# Redesigning a minibinder against an anthozoan deoxynucleoside kinase domain protein

A methionine on one of the target's strands gives this site its character, offering a partner both a backbone to pair with and a greasy side chain to lean against. The target is a deoxynucleoside kinase domain-containing protein from Anthozoa, and the binder has 78 residues. All structures and binding effects here are computed, and none is measured.

Target sequence: MLGTNGFTTSPKKALQNGFTRGHDMRKITVAIEGNIGSGKTTLLKYFRQNPIVEILEEPVKKWQNVGGSNILDLMYKDPKRWSYMFESYVLLSMMKLHHNTQKAPVRLLERSAYSAYFCFIENLHRNGLVTSVEYSIFQEWFEFLLEQQKPQLDLIIYLRTSPENCMKRVKMRSRSEESTVSMDLIQNLHERYEDWLIRKTKFHVPAPVVVVDGNQSLAELFEFYDANSQLLLGIKEVEVAE

Starting binder sequence: EEEDEDRFWYYEYNVGGYRIVQFIVPSKGKLEVPVEIIDAETGKILKTLTYEFSVEDTSKETADAVAEEVAEKVLEEL

The predicted pose of the binder on its target:
Amino acid sequence: MLGTNGFTTSPKKALQNGFTRGHDMRKITVAIEGNIGSGKTTLLKYFRQNPIVEILEEPVKKWQNVGGSNILDLMYKDPKRWSYMFESYVLLSMMKLHHNTQKAPVRLLERSAYSAYFCFIENLHRNGLVTSVEYSIFQEWFEFLLEQQKPQLDLIIYLRTSPENCMKRVKMRSRSEESTVSMDLIQNLHERYEDWLIRKTKFHVPAPVVVVDGNQSLAELFEFYDANSQLLLGIKEVEVAE
Amino acid sequence: EEEDEDRFWYYEYNVGGYRIVQFIVPSKGKLEVPVEIIDAETGKILKTLTYEFSVEDTSKETADAVAEEVAEKVLEEL
Repeated sequence: MLGTNGFTTSPKKALQNGFTRGHDMRKITVAIEGNIGSGKTTLLKYFRQNPIVEILEEPVKKWQNVGGSNILDLMYKDPKRWSYMFESYVLLSMMKLHHNTQKAPVRLLERSAYSAYFCFIENLHRNGLVTSVEYSIFQEWFEFLLEQQKPQLDLIIYLRTSPENCMKRVKMRSRSEESTVSMDLIQNLHERYEDWLIRKTKFHVPAPVVVVDGNQSLAELFEFYDANSQLLLGIKEVEVAE
Repeated sequence: EEEDEDRFWYYEYNVGGYRIVQFIVPSKGKLEVPVEIIDAETGKILKTLTYEFSVEDTSKETADAVAEEVAEKVLEEL
């Protein structure tokens, strides 16, 4: 092969001629968004080995022990009774994750405070599990918390996976909390994510969105992650369609 | 200087079909420097390295000097 990428000078000379730019950057927060069973765990595991990345998962352990009670279990057993209490704590705990001290240049969050409201609380209201009065109170809390906390979010990765594949993957994982996850729940959450991130019909989209086809094989997904890591980590700007 | 904990310095350069990215991350009394060696054609991360330097300050000048030293180490590994 005829080499045209030659570097035949001293390391110092090559560096001076080749340095694109030393510039200061703000630490980056990226939310991994998607349905139950969409593949978020696999994406997070892919980046776990990357030294510029720290990961903050949904704080499920906290939800399982609030004052000695497992409120996730209460929610699944009687959602009409417990949805307001449960989602109040989810919203609070997710907002707190945005404010954890960040050490790595890039932080990947498993979901966000935004999806807690725009997708999960919204779904519960549409299904009559959160009353209109409760929903009004959630709206006021969410707006207040956004105003006061100003949670950082620089990029949303939407793992866009069909409800059918999400359900299949949920069944394969056999997680105890997911044993009661129904196809209806998955379909409804899919529509909430589509309305928010694709159709953009009701709720504000607070950061640029990169859509990833979660229906691909694992090998194809890893190939995509390999080729697009800088984009997915928010280091390379998302190209805006003209 | 220690108040810059929400920022880092980003350096990149191209060498022999590789794109090298260096992140210089201030941490109390040191600079941590993760490095990614990327296939310039495919965008694939081929290797990651991490360096650490004890420093007196976290100024731009110190970051530039550290970036050059790291780049020399990286180029010798290629």

The methionine is target M25. The binder's first strand pairs with the target backbone there and at H23, its second and third strands cover target P51, I52, P105 and I235, and its helix lies against target L15 and F19. Each step is compared with the current lead, initially the starting binder.

## Step 1: G16Y

Relative to the current lead, G16Y weakens the predicted association with the target. Binder position 16 sits in a loop and makes no lasting target contact as either residue, so the contacts do not explain the loss. The loop may need glycine's flexibility. The change is dropped.

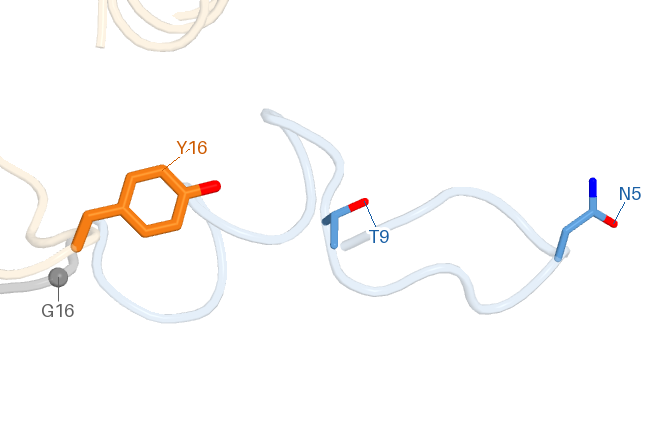
G16Y near target N5 and T9, with the old side chain gray, the new one orange and target residues blue. Only one of the repeated predictions is pictured each time, with dashes for its possible hydrogen bonds; the description keeps to bonds found in a majority of the models.

## Step 2: P34I

P34I likely makes the design a tighter binder, by prediction. On the binder's third strand, both proline and isoleucine rest against target P51 and I52, and binder Y10 now gains a hydrogen bond to target Q230. Isoleucine plausibly suits both the strand and this nonpolar patch better than proline does. P34I joins the current lead.

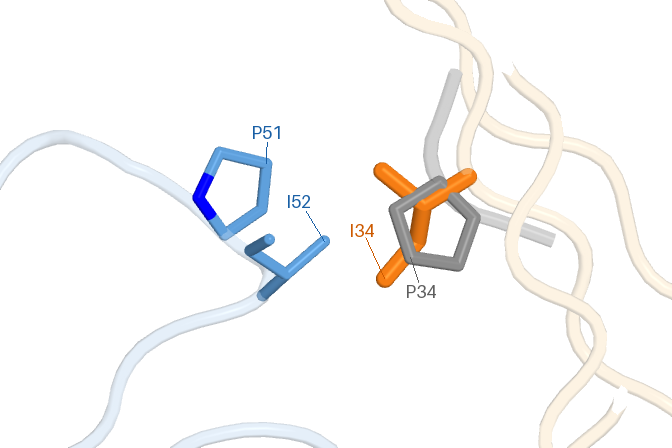
P34I beside target P51 and I52.

## Step 3: F8L and F23M

With F8L and F23M together, the computed binding comes out worse. On the binder's first strand, L8 keeps the backbone bond to target M25 but loses phenylalanine's contact with target R26. On the second, M23 still meets target I52, P105 and I235. Binder Y10 and R19 lose hydrogen bonds to target Q230, while binder E36 gains one.

Broad rings may cover this surface better, although neither change is tested alone. Both phenylalanines stay.

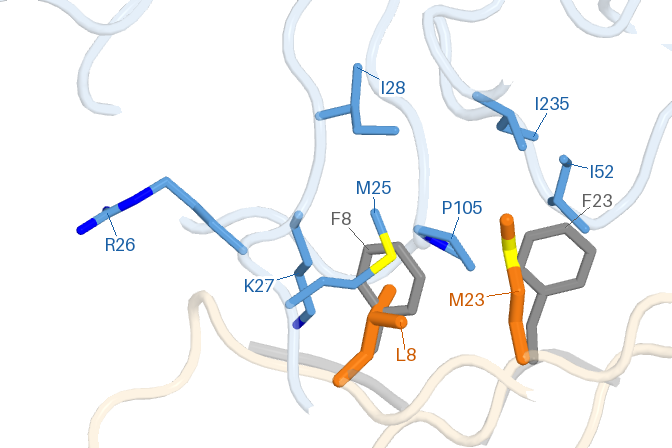
F8L and F23M among target M25, R26, K27, I28, I52, P105 and I235.

## Step 4: V21E

For the V21E variant, predicted affinity holds about steady. Valine on the binder's second strand only grazes target Q230, whereas the longer glutamate lies against it. Binder Y10 and R19 lose their hydrogen bonds to that glutamine, which may cancel the benefit. The current lead is unchanged.

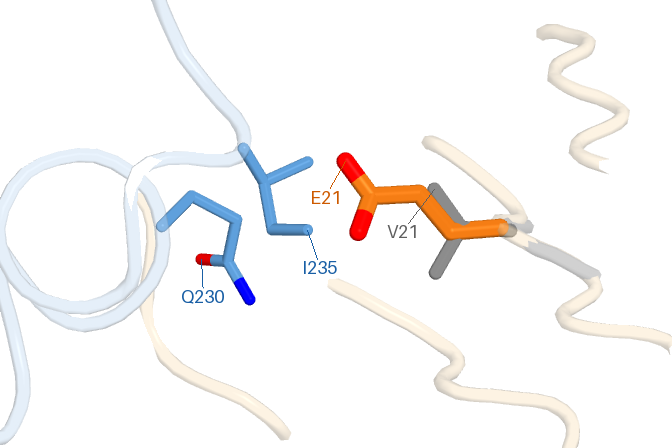
V21E near target Q230 and I235.

## Step 5: D6N and W9F

D6N with W9F is predicted to enhance affinity. Binder loop position 6 sheds a negative charge and keeps its backbone bond to target K27. On the first strand, tryptophan touches target H23 and D24, while the smaller F9 touches only D24. Binder F8 also reaches target I28.

The strand may settle more closely, but the credit cannot be assigned to either change. Both are carried forward.

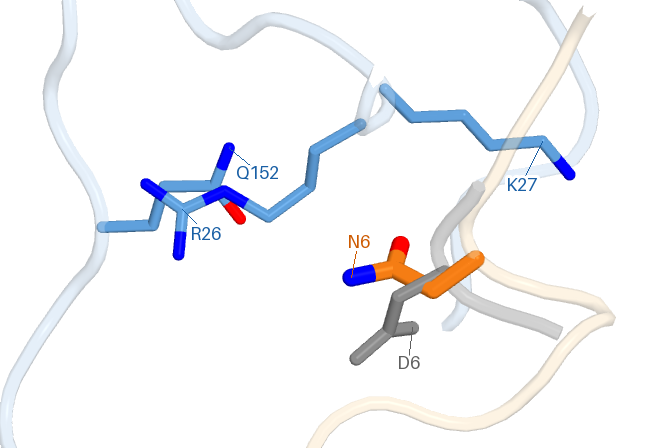
D6N near target R26, K27 and Q152.

## Step 6: E72T

E72T leaves the predicted association essentially unaltered. This position on the binder's helix touches target P11 as either glutamate or threonine, which suggests that the contact needs neither charge nor length. The current lead keeps E72.

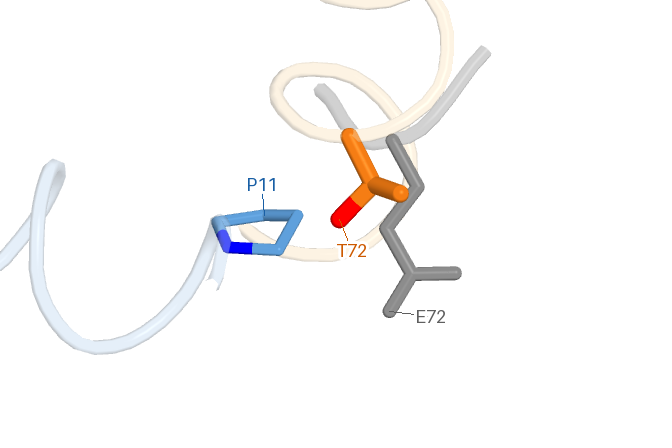
E72T beside target P11.

## Step 7: E1R and E68M

E1R with E68M is expected to make the binder neither tighter nor looser. The binder's first residue has no stable target contact with either charge. On its helix, E68 only brushes target L15, while M68 nestles against target L15 and F19. Methionine is a reasonable match for those nonpolar residues, yet the added contact brings no evident gain. Neither change is kept.

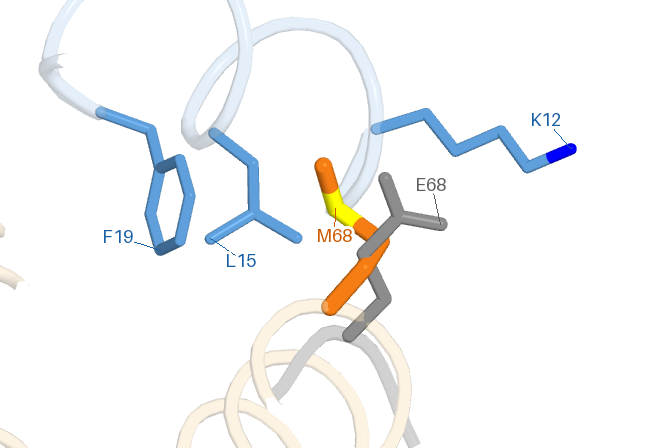
E68M near target K12, L15 and F19.

## Step 8: E36H and L46R

Against the current lead, E36H with L46R is far worse in computed binding. On the binder's third strand, E36 hydrogen-bonds to target N50, and histidine trades that bond for contact with target I52. Position 46, on the fourth strand, stays clear of the target as either residue.

The lost bond may matter, or the arginine may disturb the binder's own packing. Both changes are discarded.

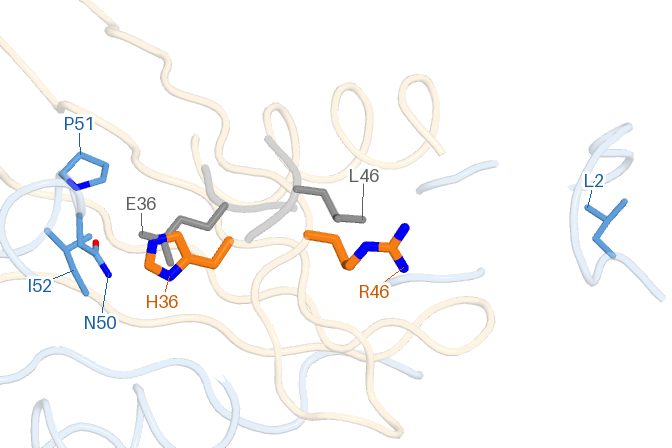
E36H and L46R with target L2, N50, P51 and I52.

## Step 9: E1F and R19Y

For the variant with E1F and R19Y, predicted affinity declines. Binder position 1 again makes no persistent contact. On the second strand, R19 has only a glancing contact with target Q230, while Y19 hydrogen-bonds to target K236. Binder E12 also gains a salt bridge to K236. These added contacts do not explain the decline, and the pair is dropped.

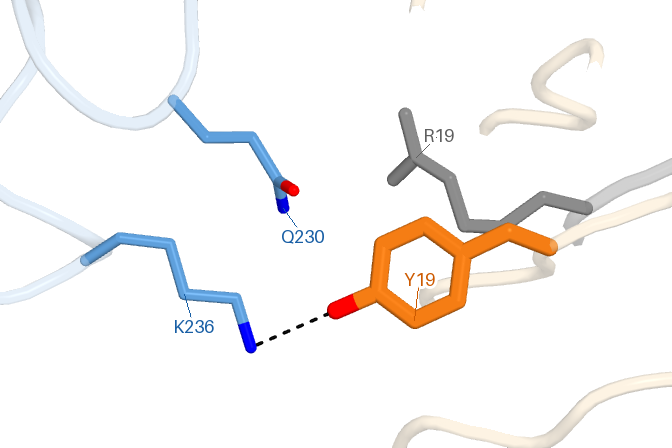
R19Y near target Q230 and K236.

## Step 10: Y10D and Y13D

Y10D with Y13D is predicted to reduce affinity sharply. Both lie on the binder's first strand. Y10 contacts target H23, M25 and I235 and hydrogen-bonds to Q230. D10 keeps the backbone pairing, touches M25 and adds a bond to H23, but loses I235 and Q230. Y13 covers target L15 and F19, whereas D13 reaches only F19.

The binder shifts on the target, and binder E36 loses its bond to target N50. Short, charged side chains are probably poor substitutes for rings over these nonpolar surfaces. Both tyrosines stay.

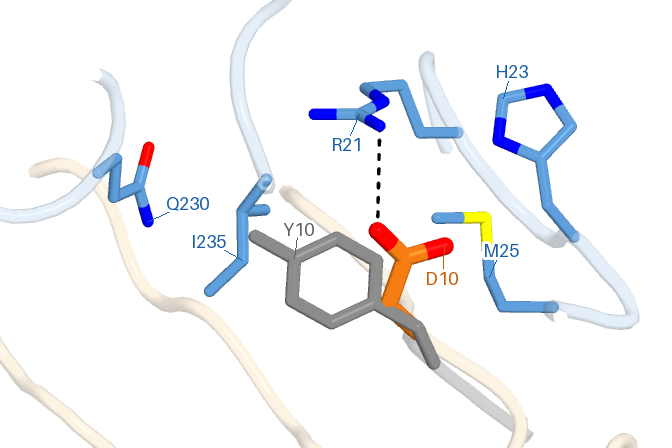
Y10D among target R21, H23, M25, Q230 and I235.

## Step 11: V21E

Made on a current lead that now carries D6N and W9F, V21E strengthens the predicted association. Where valine hardly reaches target Q230, glutamate both lies against it and hydrogen-bonds to it. Binder E12 also gains a bond to Q230, and binder R7 gains contact with target D24.

Unlike in step 4, the bonds around Q230 are added to rather than lost, which may explain the different result. The value of a change can depend on its background. V21E is carried forward.

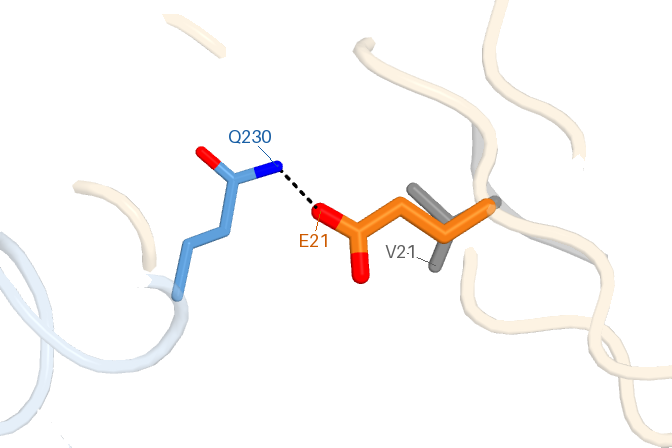
V21E beside target Q230.

## Step 12: I45H

I45H likely makes a looser binder, according to the prediction. In a binder loop, I45 skims target N50, while histidine makes no sustained contact. Nearby, binder T42 loses its backbone bond to target A227, so isoleucine may help hold the loop in position. I45 stays.

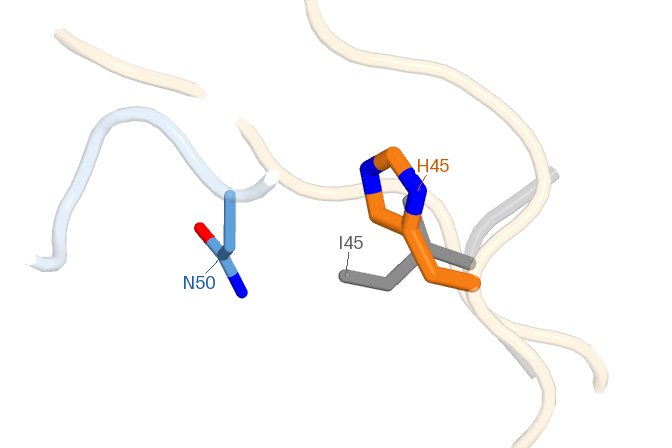
I45H near target N50.

## Step 13: V25L

V25L is about equivalent to the current lead in computed binding. Valine and leucine on the binder's second strand both meet target P105, and binder E36 picks up contact with target I52. Either aliphatic side chain seems sufficient against the proline ring. The current lead keeps V25.

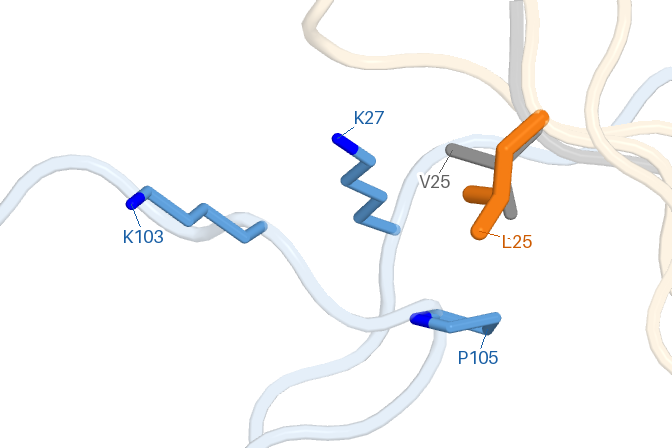
V25L near target K27, K103 and P105.

## Step 14: E5G and Y10F

For the variant with E5G and Y10F, predicted affinity stays about level. Binder loop position 5 bonds to target K27 through a backbone interaction that survives the change to glycine. F10 keeps the pairing with target H23 and the contacts with M25 and I235, but has no hydroxyl for Q230. Binder R7 loses its packing against target D24, M25 and R26.

Together with step 10, this suggests that the ring at position 10 matters more than its hydroxyl. Neither change is adopted.

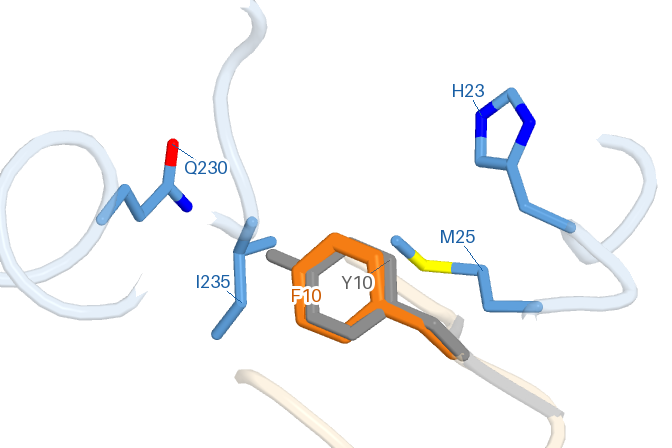
Y10F among target H23, M25, Q230 and I235.

## Step 15: N6Y and A67L

N6Y with A67L is predicted to lower affinity greatly. In the binder's loop, Y6 retains the backbone bond to target K27. On its helix, A67 lightly touches target F19, while L67 just reaches T20. Binder R7 loses its bond to the target D24 backbone and its packing against D24 and M25.

Added bulk at either position may unsettle the first strand, but the two effects cannot be separated. Both changes are dropped.

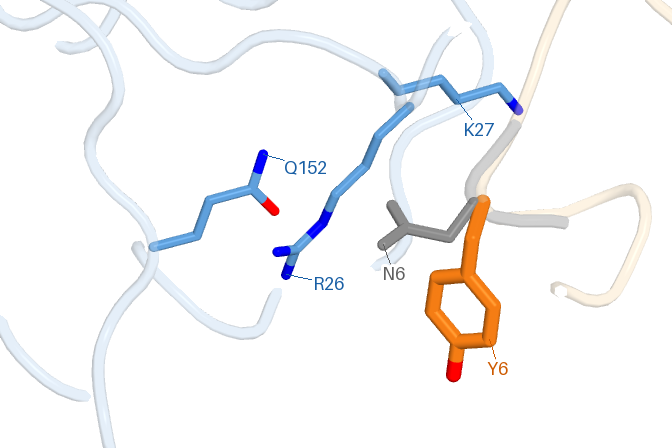
N6Y near target R26, K27 and Q152.

## The resulting design

The best design is that of step 11, carrying D6N, W9F, P34I and V21E. Its predicted binding is far better than that of the starting binder, and its interface is modelled with confidence.

Final binder sequence: EEEDENRFFYYEYNVGGYRIEQFIVPSKGKLEVIVEIIDAETGKILKTLTYEFSVEDTSKETADAVAEEVAEKVLEEL

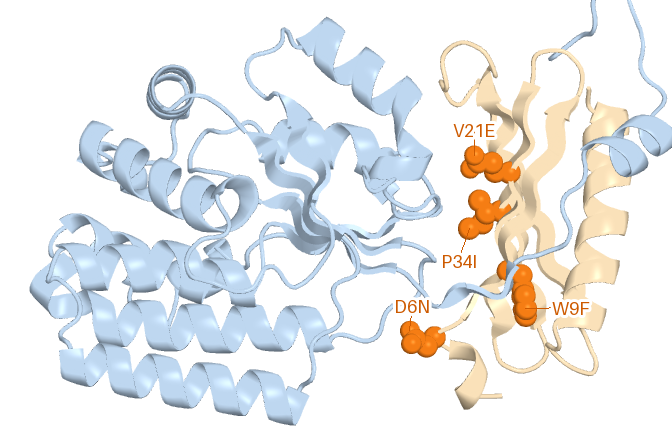
The final complex, with the target pale blue, the binder pale orange and side chains that differ from the start as orange spheres.

## What this target wants

The predictions favor a binder that pairs its backbone with target H23, M25 and K27, through binder positions 10, 8 and 6, with R7 forming a salt bridge to target D24. Asparagine at binder 6 and phenylalanine at 9 are favored as a pair.

Around that strand, they favor aromatic rings at binder 8, 10, 13 and 23, covering target F19, M25, I52, P105 and I235. Isoleucine at binder 34 suits target P51 and I52, and valine or leucine at 25 suits P105. At the polar edge, glutamates at binder 21 and 36 hydrogen-bond to target Q230 and N50, though the gain at 21 depends on the background.

The predictions argue against replacing binder G16 with tyrosine or I45 with histidine. They also disfavor, as pairs, aspartates at 10 and 13, bulkier residues at 6 and 67, loss of the rings at 8 and 23, E36H with L46R, and E1F with R19Y. Extra contacts alone do not reliably improve predicted binding.